The target, a cyclase from Chloroflexota: MATLFVHHKVKDYAAWRKVFDDLTSMRTGYGCTGHKVFQSPNDPNEITIFTEWKNVDQAKAYATSSDLAEGMKNAGVMSQPDVAFLVEA

The starting binder, an antibody Fv: VH: QVQLVQSGAEVKKPGSSVKVSCKASGYTFNTAQIHWVRQAPGQGLEWIGYITPAQGKAEYNQKFKDKATITADESTNTAYMELSSLRSEDTAVYYCARFRLSFDYWGQGTLVTVSS VL: DIQMTQSPSTLSASVGDRVTITCSASSSVSLLHWYQQKPGKAPKLLIYTATKLQSGVPARFSGSGSGTEFTLTISSLQPDDFATYYCHQNRNGRSTFGQGTKVEVK

A model of the two together, with the target as the first chain:
């Protein structure tokens, strides 16, 4: 089991979330088994996303895919994402 | 070159079943979903459901939940759709299509004709 | 489910005409796709994510719109463009198609 951590700022959470939700089939096709999305208490447009994967290789294939880059092109991401690939200790 | 090649046309009697295959090549099979779409004669496109080969998990349009069974075999890069309890209104061309952002590649279609 | 309604259902046009097809969604979608289908053949992707031209598709095809209203435009109709066109969305993994627009010779 692996978790992909992504943290970035977006222009507008609601607009970003519609794009994120519209990409569900793409994520599950790469092997995503679930997600949780969090907003900063100090800024609703500062978001952290955890996605769950059977292994790190699936998460890496998704995270580096041109499909993700193209699908999120107009989602309003405003900053370079912080990205980490995690396994439960 | 991505390619989806489907099994040939079938003529079936009411009450029987049919299993359509969709063999994928030219990409990593477990990085996309395979969806099934039907088109009755002279009609539009109707979505049936999909398989996620990475998880071995299928999801269905509620209309087809008791009609269709979608599976995949990773060892042969092939998706299958079985239609049960066939009726004349199930007569249609059945397509498989790869989904990543959209249906970017389609199989050639399989005509299933149900008649007595 | 999100209902997709295309307009018009049938359109008569001549080579060289500018053709516009619209697609209305019953609720907002951010990713909308267009397909072309000729008789006896599988659909072919033209436009994905509302505005992005698929590789190999002629530049006379374009897509626009957002929210609930989307448009496919053919700037100068060619003989190869007489076909049926479908819009499509896949929000939450559940696909729906418009009913189709047949573009036929005038």
């Amino acid at each position: 089991m692996a978790t992909l951590f992504v943290h970035h700022k977006v222009k507008d959470y609601a607009a970003w979330r519609k794009v994120f939700d519209d990409l569900t089939s793409m994520r599950t096709g790469y092997g995503c088994t679930g997600h949780k999305v969090f907003q900063s208490p100090n800024d609703p447009n500062e978001i952290t996303i955890f996605t769950e994967w059977k292994n790190v290789d699936q998460a890496k294939a998704y995270a580096t895919s041109s499909d993700l880059a193209e699908g999120m092109k107009n989602a309003g991401v405003m900053s370079q994402p912080d990205v980490a690939f995690l396994v439960e200790a | 070159q991505v390619q989806l090649v489907q099994s040939g046309a079938e003529v079936k009697k009411p009450g029987s079943s049919v299993k359509v295959s969709c063999k994928a090549s030219g990409y990593t099979f477990n990085t996309a979903q395979i969806h099934w779409v039907r088109q009755a004669p002279g009609q539009g496109l109707e979505w049936i459901g999909y398989i996620t080969p990475a998880q071995g998990k299928a999801e269905y349009n509620q209309k087809f939940k008791d009609k269709a069974t979608i599976t995949a075999d990773e060892s042969t890069n092939t998706a299958y759709m079985e239609l049960s309890s066939l009726r004349s209104e199930d007569t249609a061309v059945y397509y498989c299509a790869r989904f990543r952002l959209s249906f970017d590649y389609w199989g050639q279609g399989t005509l299933v004709t149900v008649s007595s | 489910d999100i209902q997709m309604t295309q307009s018009p259902s049938t359109l008569s046009a001549s080579v060289g005409d500018r053709v516009t097809i619209t697609c209305s969604a019953s609720s907002s979608v951010s990713l909308l796709h267009w397909y072309q289908q000729k008789p006896g053949k599988a659909p072919k992707l033209l436009i994905y994510t509302a505005t992005k031209l698929q590789s190999g598709v002629p530049a006379r095809f374009s897509g626009s719109g957002s929210g609930t209203e989307f448009t496919l435009t053919i700037s100068s109709l060619q003989p190869d463009d007489f076909a049926t066109y479908y819009c499509h969305q896949n929000r939450n993994g559940r696909s729906t198609f418009g009913q189709g627009t047949k573009v036929e010779v005038k």

Numbering is sequential along each chain. Binder residues are labelled heavy or light, and unlabelled residues belong to the target. The structures and binding effects described here are computed predictions, and none is an experimental finding.

The site is largely helical. One stretch runs from K18 to Y30 and leads into a loop at G31 and C32; another presents the acidic D67 and E70. In the starting model, the heavy chain meets the region from S25 to C32 and reaches D67 with CDR-H3, while the light chain lies against D22 and E70. Each candidate is built on, and compared with, the best design so far, called the reference.

## Candidate 1: heavy Q33S

With heavy Q33S, the predicted hold on the target loosens. This CDR-H1 glutamine rests against S25 and hydrogen-bonds to both S25 and T28, whereas serine only grazes S25 and G29. Serine is still polar but is probably too short to make those bonds. Glutamine stays.

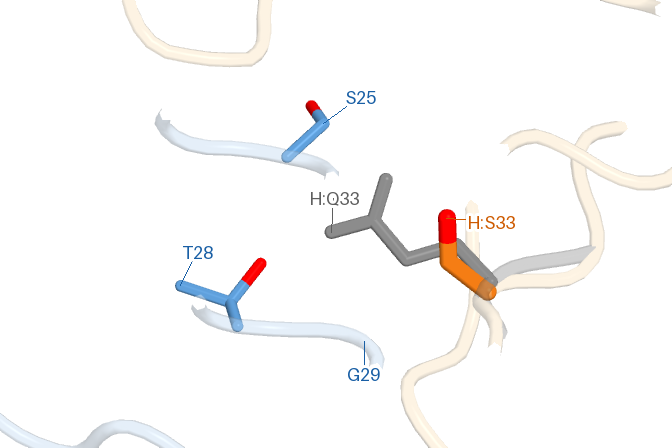
Heavy Q33S beside S25, T28 and G29, with the old side chain gray, the new one orange and target residues blue. Only one of the repeated predictions is pictured each time, with dashes for its possible hydrogen bonds; the text follows the consensus of the predictions, so the two can differ.

## Candidate 2: light R91S

One would expect the light R91S variant to bind more tightly than the reference. The CDR-L3 arginine lies against K18 and forms a salt bridge with D22; serine hardly reaches D22. Elsewhere, light T49 gains hydrogen bonds to E70 and K73, and light N90 loses its bond to S25. Light S30 settles against D22, giving up its V19 contact and its backbone bond to D22.

A salt bridge is not automatically a net gain: this one may be offset by holding arginine near the positive K18, or the benefit may come from the wider rearrangement. This candidate becomes the reference.

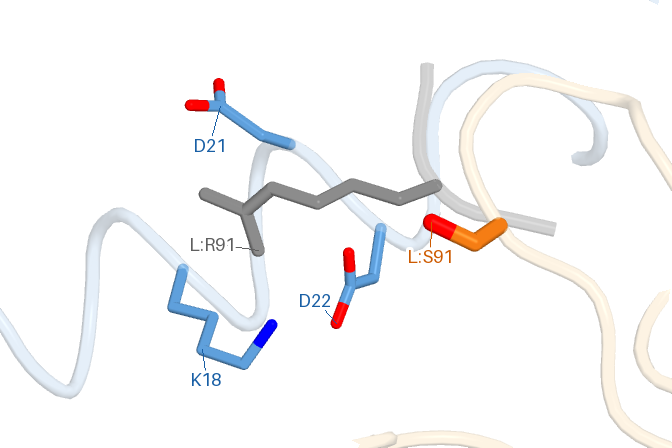
Light R91S with K18, D21 and D22.

## Candidate 3: heavy S102T

Per the model, heavy S102T probably does not alter affinity. Neither serine nor threonine makes a lasting target contact from this CDR-H3 position, so the added methyl group appears to have little to act on. The reference keeps serine.

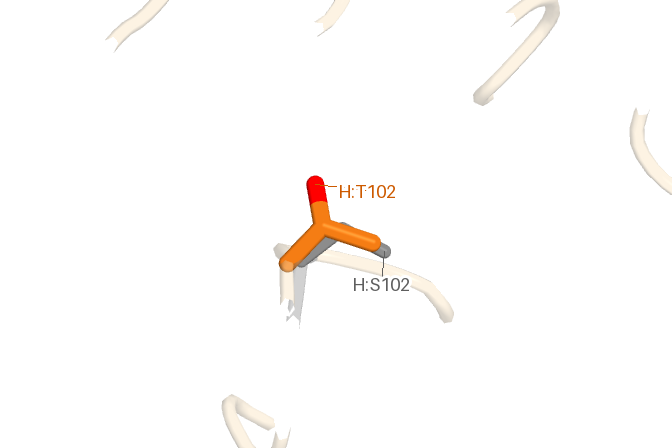
Heavy S102T, with no target residue near enough to draw.

## Candidate 4: heavy F99H and L101E, light S28L and L31Y

Applied together, heavy F99H and L101E with light S28L and L31Y are predicted to be highly detrimental to binding. In the reference, heavy F99 leans on S25, heavy L101 on D67, E70 and G71, and light L31 on D22 and L23, while light S28 just brushes K18.

The variant cannot be placed reliably, so its contacts are unknown. A glutamate beside D67 and E70 could well be repelled, but no single mutation can be blamed. None is kept.

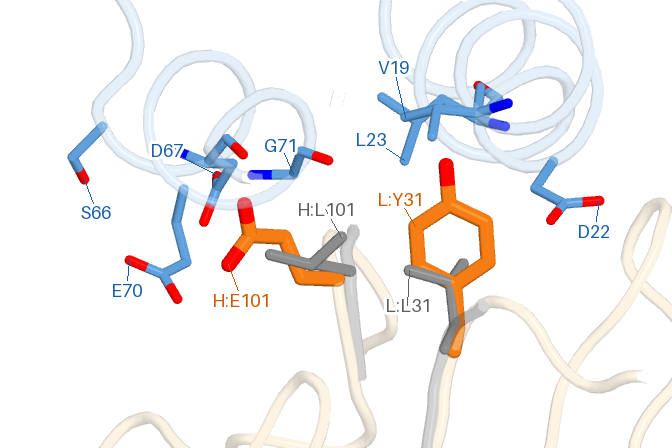
Heavy L101E and light L31Y, overlaid on the reference pose, near D22, L23, D67 and E70.

## Candidate 5: light N90H

With light N90H, the binder likely ranks above the reference in predicted affinity. The CDR-L3 asparagine now makes only glancing contact with S25, while histidine both presses against it and hydrogen-bonds to it. The larger ring plausibly closes a gap while still offering a polar partner. Light H90 is carried forward.

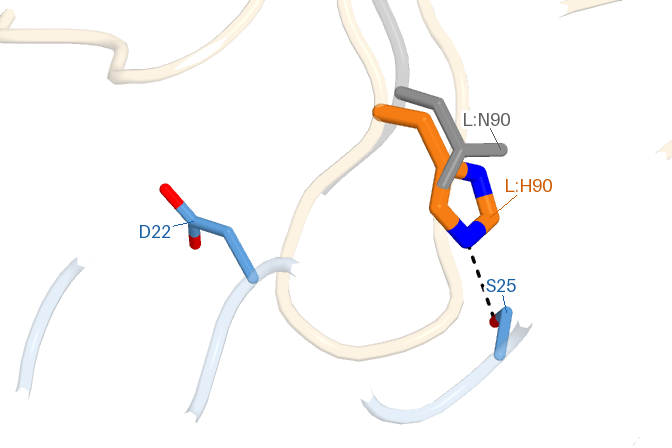
Light N90H beside D22 and S25.

## Candidate 6: heavy Q33L

Given heavy Q33L, the binder is expected to bind worse. Leucine preserves the contact with S25 and adds one with G29, but cannot hydrogen-bond to T28. Serine lost that bond too, which suggests that this position needs both reach and a polar tip. Glutamine is retained.

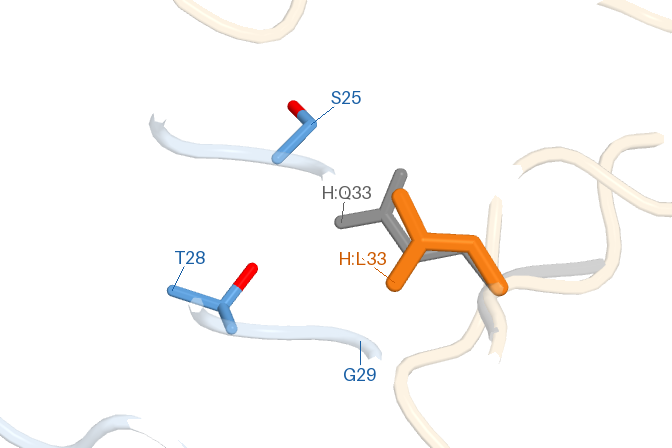
Heavy Q33L with S25, T28 and G29.

## Candidate 7: heavy A32F

With heavy A32F, the modelled hold on the target loosens sharply. The backbone of this CDR-H1 alanine hydrogen-bonds to the backbone of G29. Phenylalanine lies against Y30, but that bond disappears, as do the bonds from heavy N30 to Q58 and heavy Q33 to T28, and the contact of heavy R100 with Y30. Backbone pairing requires a close approach, which the ring probably prevents. Alanine stays.

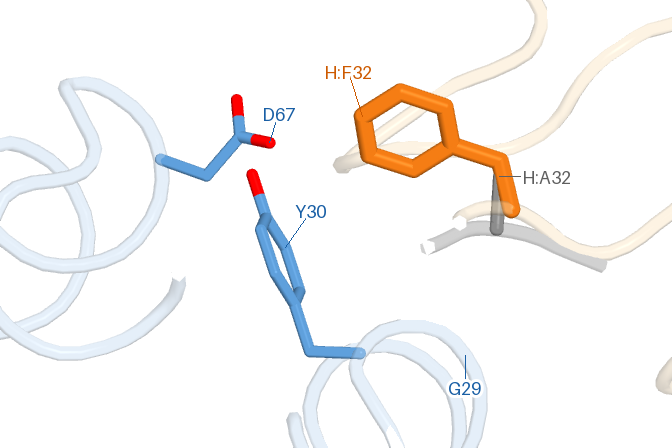
Heavy A32F near G29, Y30 and D67.

## Candidate 8: heavy R100Y

One would expect the heavy R100Y variant to bind far more weakly than the reference. This CDR-H3 arginine rests on Y30 and D67 and forms a salt bridge with D67. Tyrosine yields no dependable pose; loss of the charge pairing is a reasonable explanation, though ring shape may also matter. The mutation is dropped.

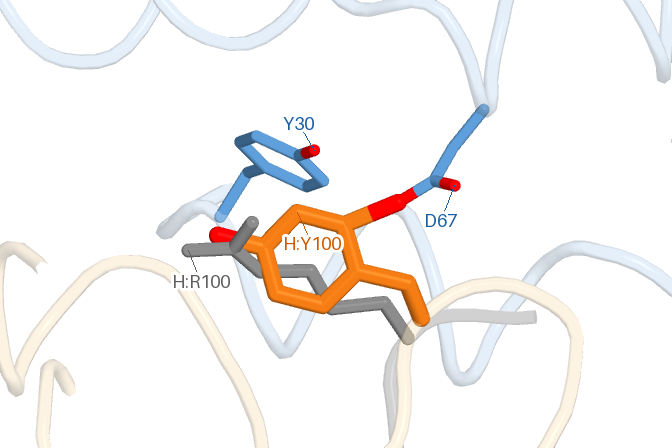
Heavy R100Y with Y30 and D67.

## Candidate 9: heavy R100I

Per the model, heavy R100I probably lowers affinity a great deal. Isoleucine touches M26 and D67, but the salt bridge and the Y30 contact are gone, along with the backbone bond from heavy N30 to Q58. Neither an aromatic nor an aliphatic residue substitutes here, pointing to a need for length and positive charge. Arginine remains.

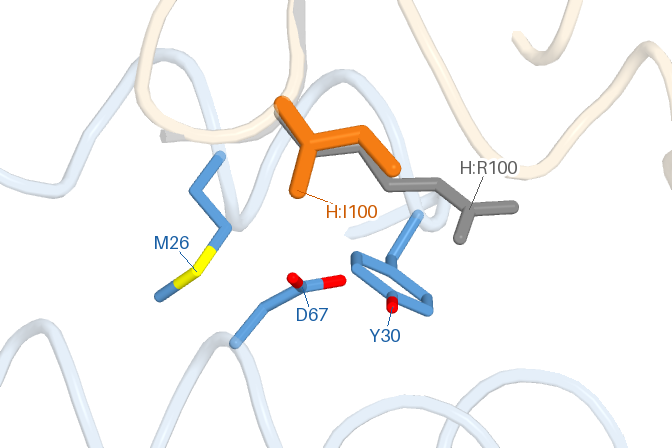
Heavy R100I among M26, Y30 and D67.

## Candidate 10: heavy N30E and F99T, light S28G and T51Y

Applied to this binder, heavy N30E and F99T with light S28G and T51Y are predicted to harm binding. Heavy E30 loses the backbone bond to Q58, and heavy T99 no longer reaches S25. Light G28 keeps its backbone bond to K18, while light Y51 hydrogen-bonds to E70 instead of K73 and lies against the lysine.

Light S91 and light N92 gain bonds to D22, but light H90 leaves S25, and heavy Q33 swaps its T28 bond for one to the S25 backbone. Disruption around S25 and T28 may outweigh the gains, although the individual effects cannot be separated. The reference stands.

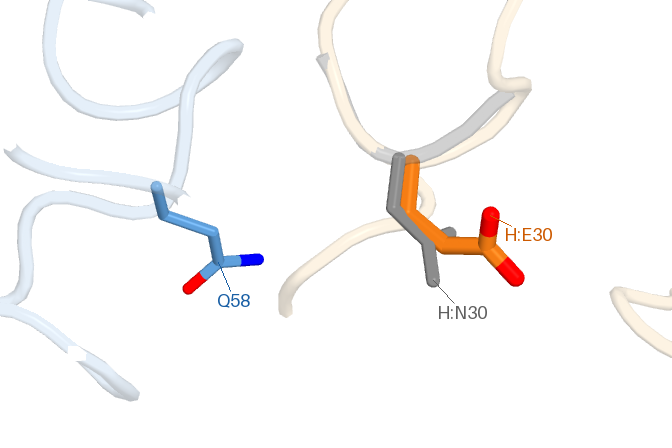
Heavy N30E with Q58.

## Candidate 11: heavy T52Y

With heavy T52Y, the design is predicted to rank far below the reference as a binder. The compact CDR-H2 threonine sits against T28, and with tyrosine the model finds no trustworthy arrangement. There may simply be no room for a large ring at this end of the target helix. Threonine stays.

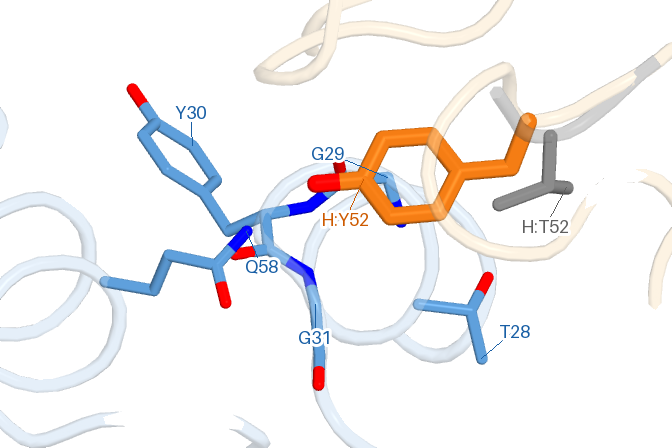
Heavy T52Y, overlaid on the reference pose, near T28, G29, Y30, G31 and Q58.

## Candidate 12: heavy A32H

If the binder is given heavy A32H, it is expected to bind much worse. Histidine hydrogen-bonds to D67 but forfeits the backbone bond to G29. Heavy R100 gains a salt bridge with E70, light Y48 bonds to E70, and light T49 meets N74. Meanwhile heavy N30 parts from Q58, heavy T52 from T28, and heavy R100 from Y30. As with phenylalanine, bulk seems to displace CDR-H1, and the new contacts do not compensate. Alanine is kept.

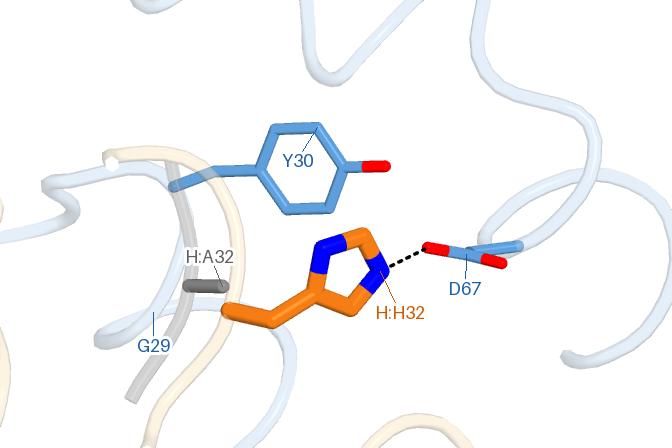
Heavy A32H with G29, Y30 and D67.

## Candidate 13: heavy T52H

With heavy T52H, the computed hold on the target becomes much looser. Where threonine fits against T28, histidine leaves the complex without a reliable pose. Two different rings now fare alike, strengthening the inference that space is limited. The reference is unchanged.

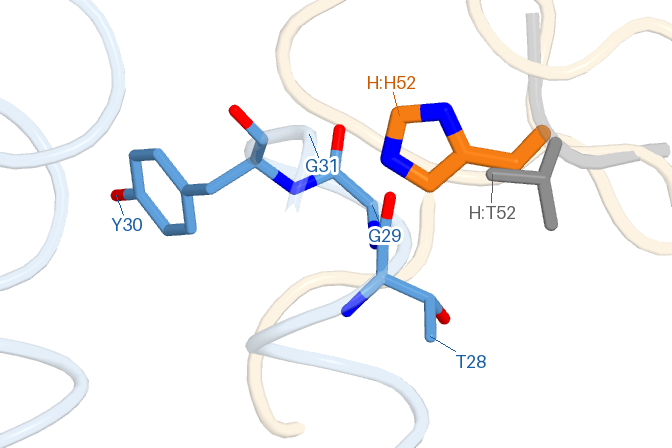
Heavy T52H, overlaid on the reference pose, beside T28, G29, Y30 and G31.

## Candidate 14: heavy A32E

One would expect the heavy A32E variant to bind much more weakly than the reference. Its placement is too uncertain to show what becomes of the G29 backbone bond. Phenylalanine, histidine and glutamate differ in chemistry but are all larger than alanine, so size is the simplest shared explanation. Glutamate is not adopted.

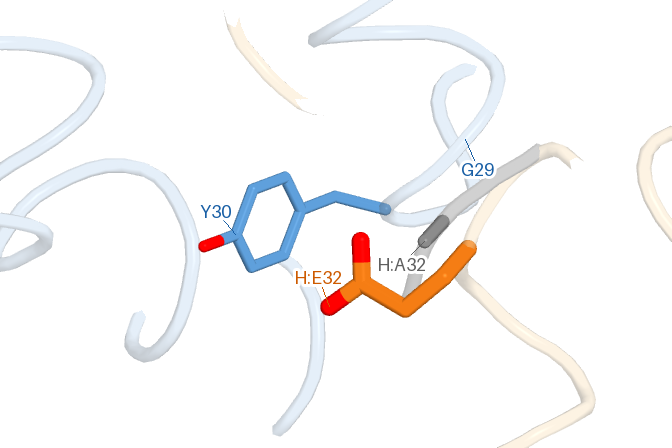
Heavy A32E, overlaid on the reference pose, beside G29 and Y30.

## Candidate 15: heavy T52P and R100G, light S28P and S91Y

Per the model, combining heavy T52P and R100G with light S28P and S91Y probably lowers affinity severely. No credible pose emerges. Glycine removes the side chain that pairs with D67, prolines constrain the backbone at positions that met T28 and K18, and tyrosine adds bulk near D22. The earlier heavy R100 mutations make arginine's loss a suspect, though this candidate does not isolate it. All four are discarded.

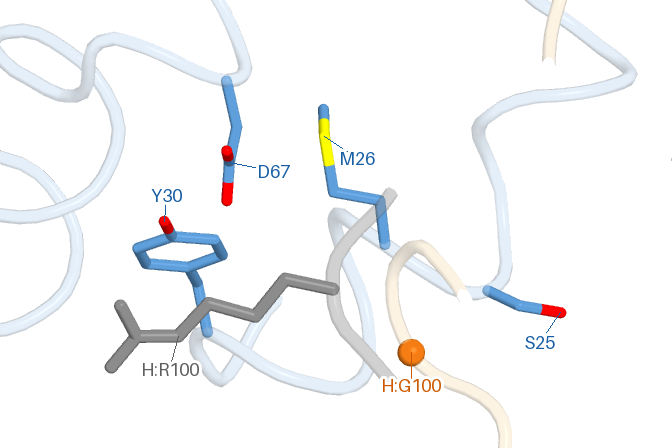
Heavy R100G with S25, M26, Y30 and D67.

## Candidate 16: heavy N30D, Q33S and Q55L, light H90D

Together, heavy N30D, Q33S and Q55L with light H90D are predicted to be detrimental to binding. Heavy D30 retains the backbone bond to Q58. Heavy L55 lies against T28 and G31 but lacks glutamine's bond to the C32 backbone. Heavy S33 loses its grip on S25 and T28, and light D90 only skims S25. The lost hydrogen bonds plausibly explain the decline, in line with candidates 1 and 5, but each mutation's share is unknown. None is retained.

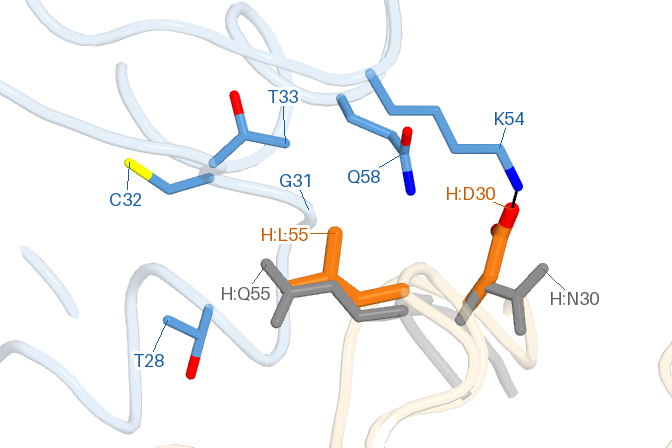
Heavy Q55L and heavy N30D near T28, G31, C32 and Q58.

## Candidate 17: heavy T31Q, A54V and L101I, light T49L

With heavy T31Q, A54V and L101I plus light T49L, the binder likely ranks above the reference in predicted affinity. Heavy Q31 keeps the Y30 contact, and heavy V54 exchanges a backbone bond to target K54 for packing against G31. Heavy I101 stays on M26 and D67 but releases E70 and G71. In CDR-L2, light L49 gives up hydrogen bonds to E70 and K73 and rests on N74.

Elsewhere, light Y48 gains a bond to E70, while heavy N30 loses its bond to Q58, heavy T52 its packing against T28, and light K52 its packing against E70. Well-fitted nonpolar surface may be worth more than polar bonds that compete with water, but the contacts do not clearly explain the gain. All four mutations are carried forward as a group.

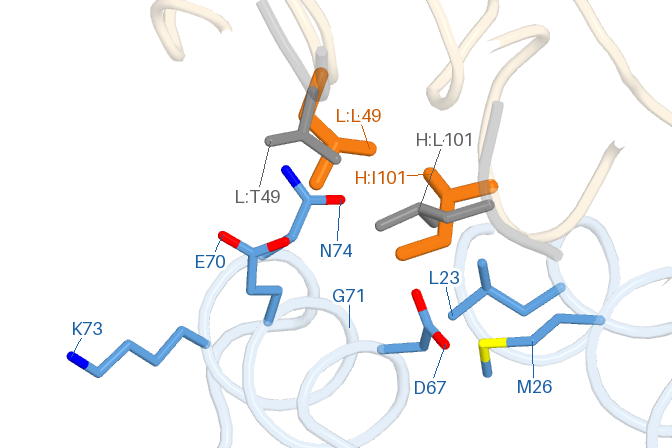
Heavy L101I and light T49L with M26, D67, E70, G71, K73 and N74.

## The resulting design

Candidate 17 is the best overall and is predicted to bind far better than the starting antibody. It carries heavy T31Q, A54V and L101I, and light T49L, N90H and R91S.

Its sequence: VH: QVQLVQSGAEVKKPGSSVKVSCKASGYTFNQAQIHWVRQAPGQGLEWIGYITPVQGKAEYNQKFKDKATITADESTNTAYMELSSLRSEDTAVYYCARFRISFDYWGQGTLVTVSS VL: DIQMTQSPSTLSASVGDRVTITCSASSSVSLLHWYQQKPGKAPKLLIYLATKLQSGVPARFSGSGSGTEFTLTISSLQPDDFATYYCHQHSNGRSTFGQGTKVEVK

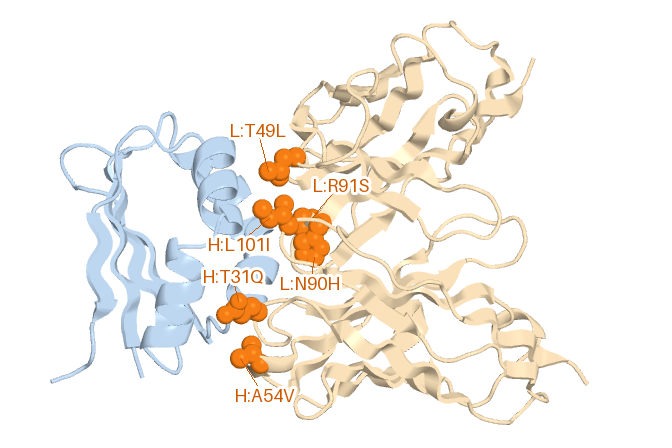
The whole final complex, with the target pale blue, the binder pale orange and side chains that differ from the start as orange spheres.

## What this target wants

The predictions favor a close approach to the helix around T28 and G29. That means a small alanine at heavy 32, pairing its backbone with G29, and a compact residue at heavy 52, where size seems to matter more than the T28 contact itself. They also favor polar side chains with enough reach: arginine at heavy 100 for D67, glutamine at heavy 33 for T28, and histidine at light 90 for S25. At light 91, serine is preferred to arginine despite the lost salt bridge.

The supporting positions are less certain, since none is tested alone. Heavy F99, heavy I101, heavy V54, light L31 and light L49 supply nonpolar packing, and heavy Q31 covers Y30. Heavy Q55, light S30 and light Y48 hydrogen-bond to C32, D22 and E70, respectively.

The predictions argue against enlarging heavy 32, placing aromatic rings at heavy 52, removing the arginine at heavy 100, or making heavy 33 short or nonpolar, even when the replacement brings new contacts of its own.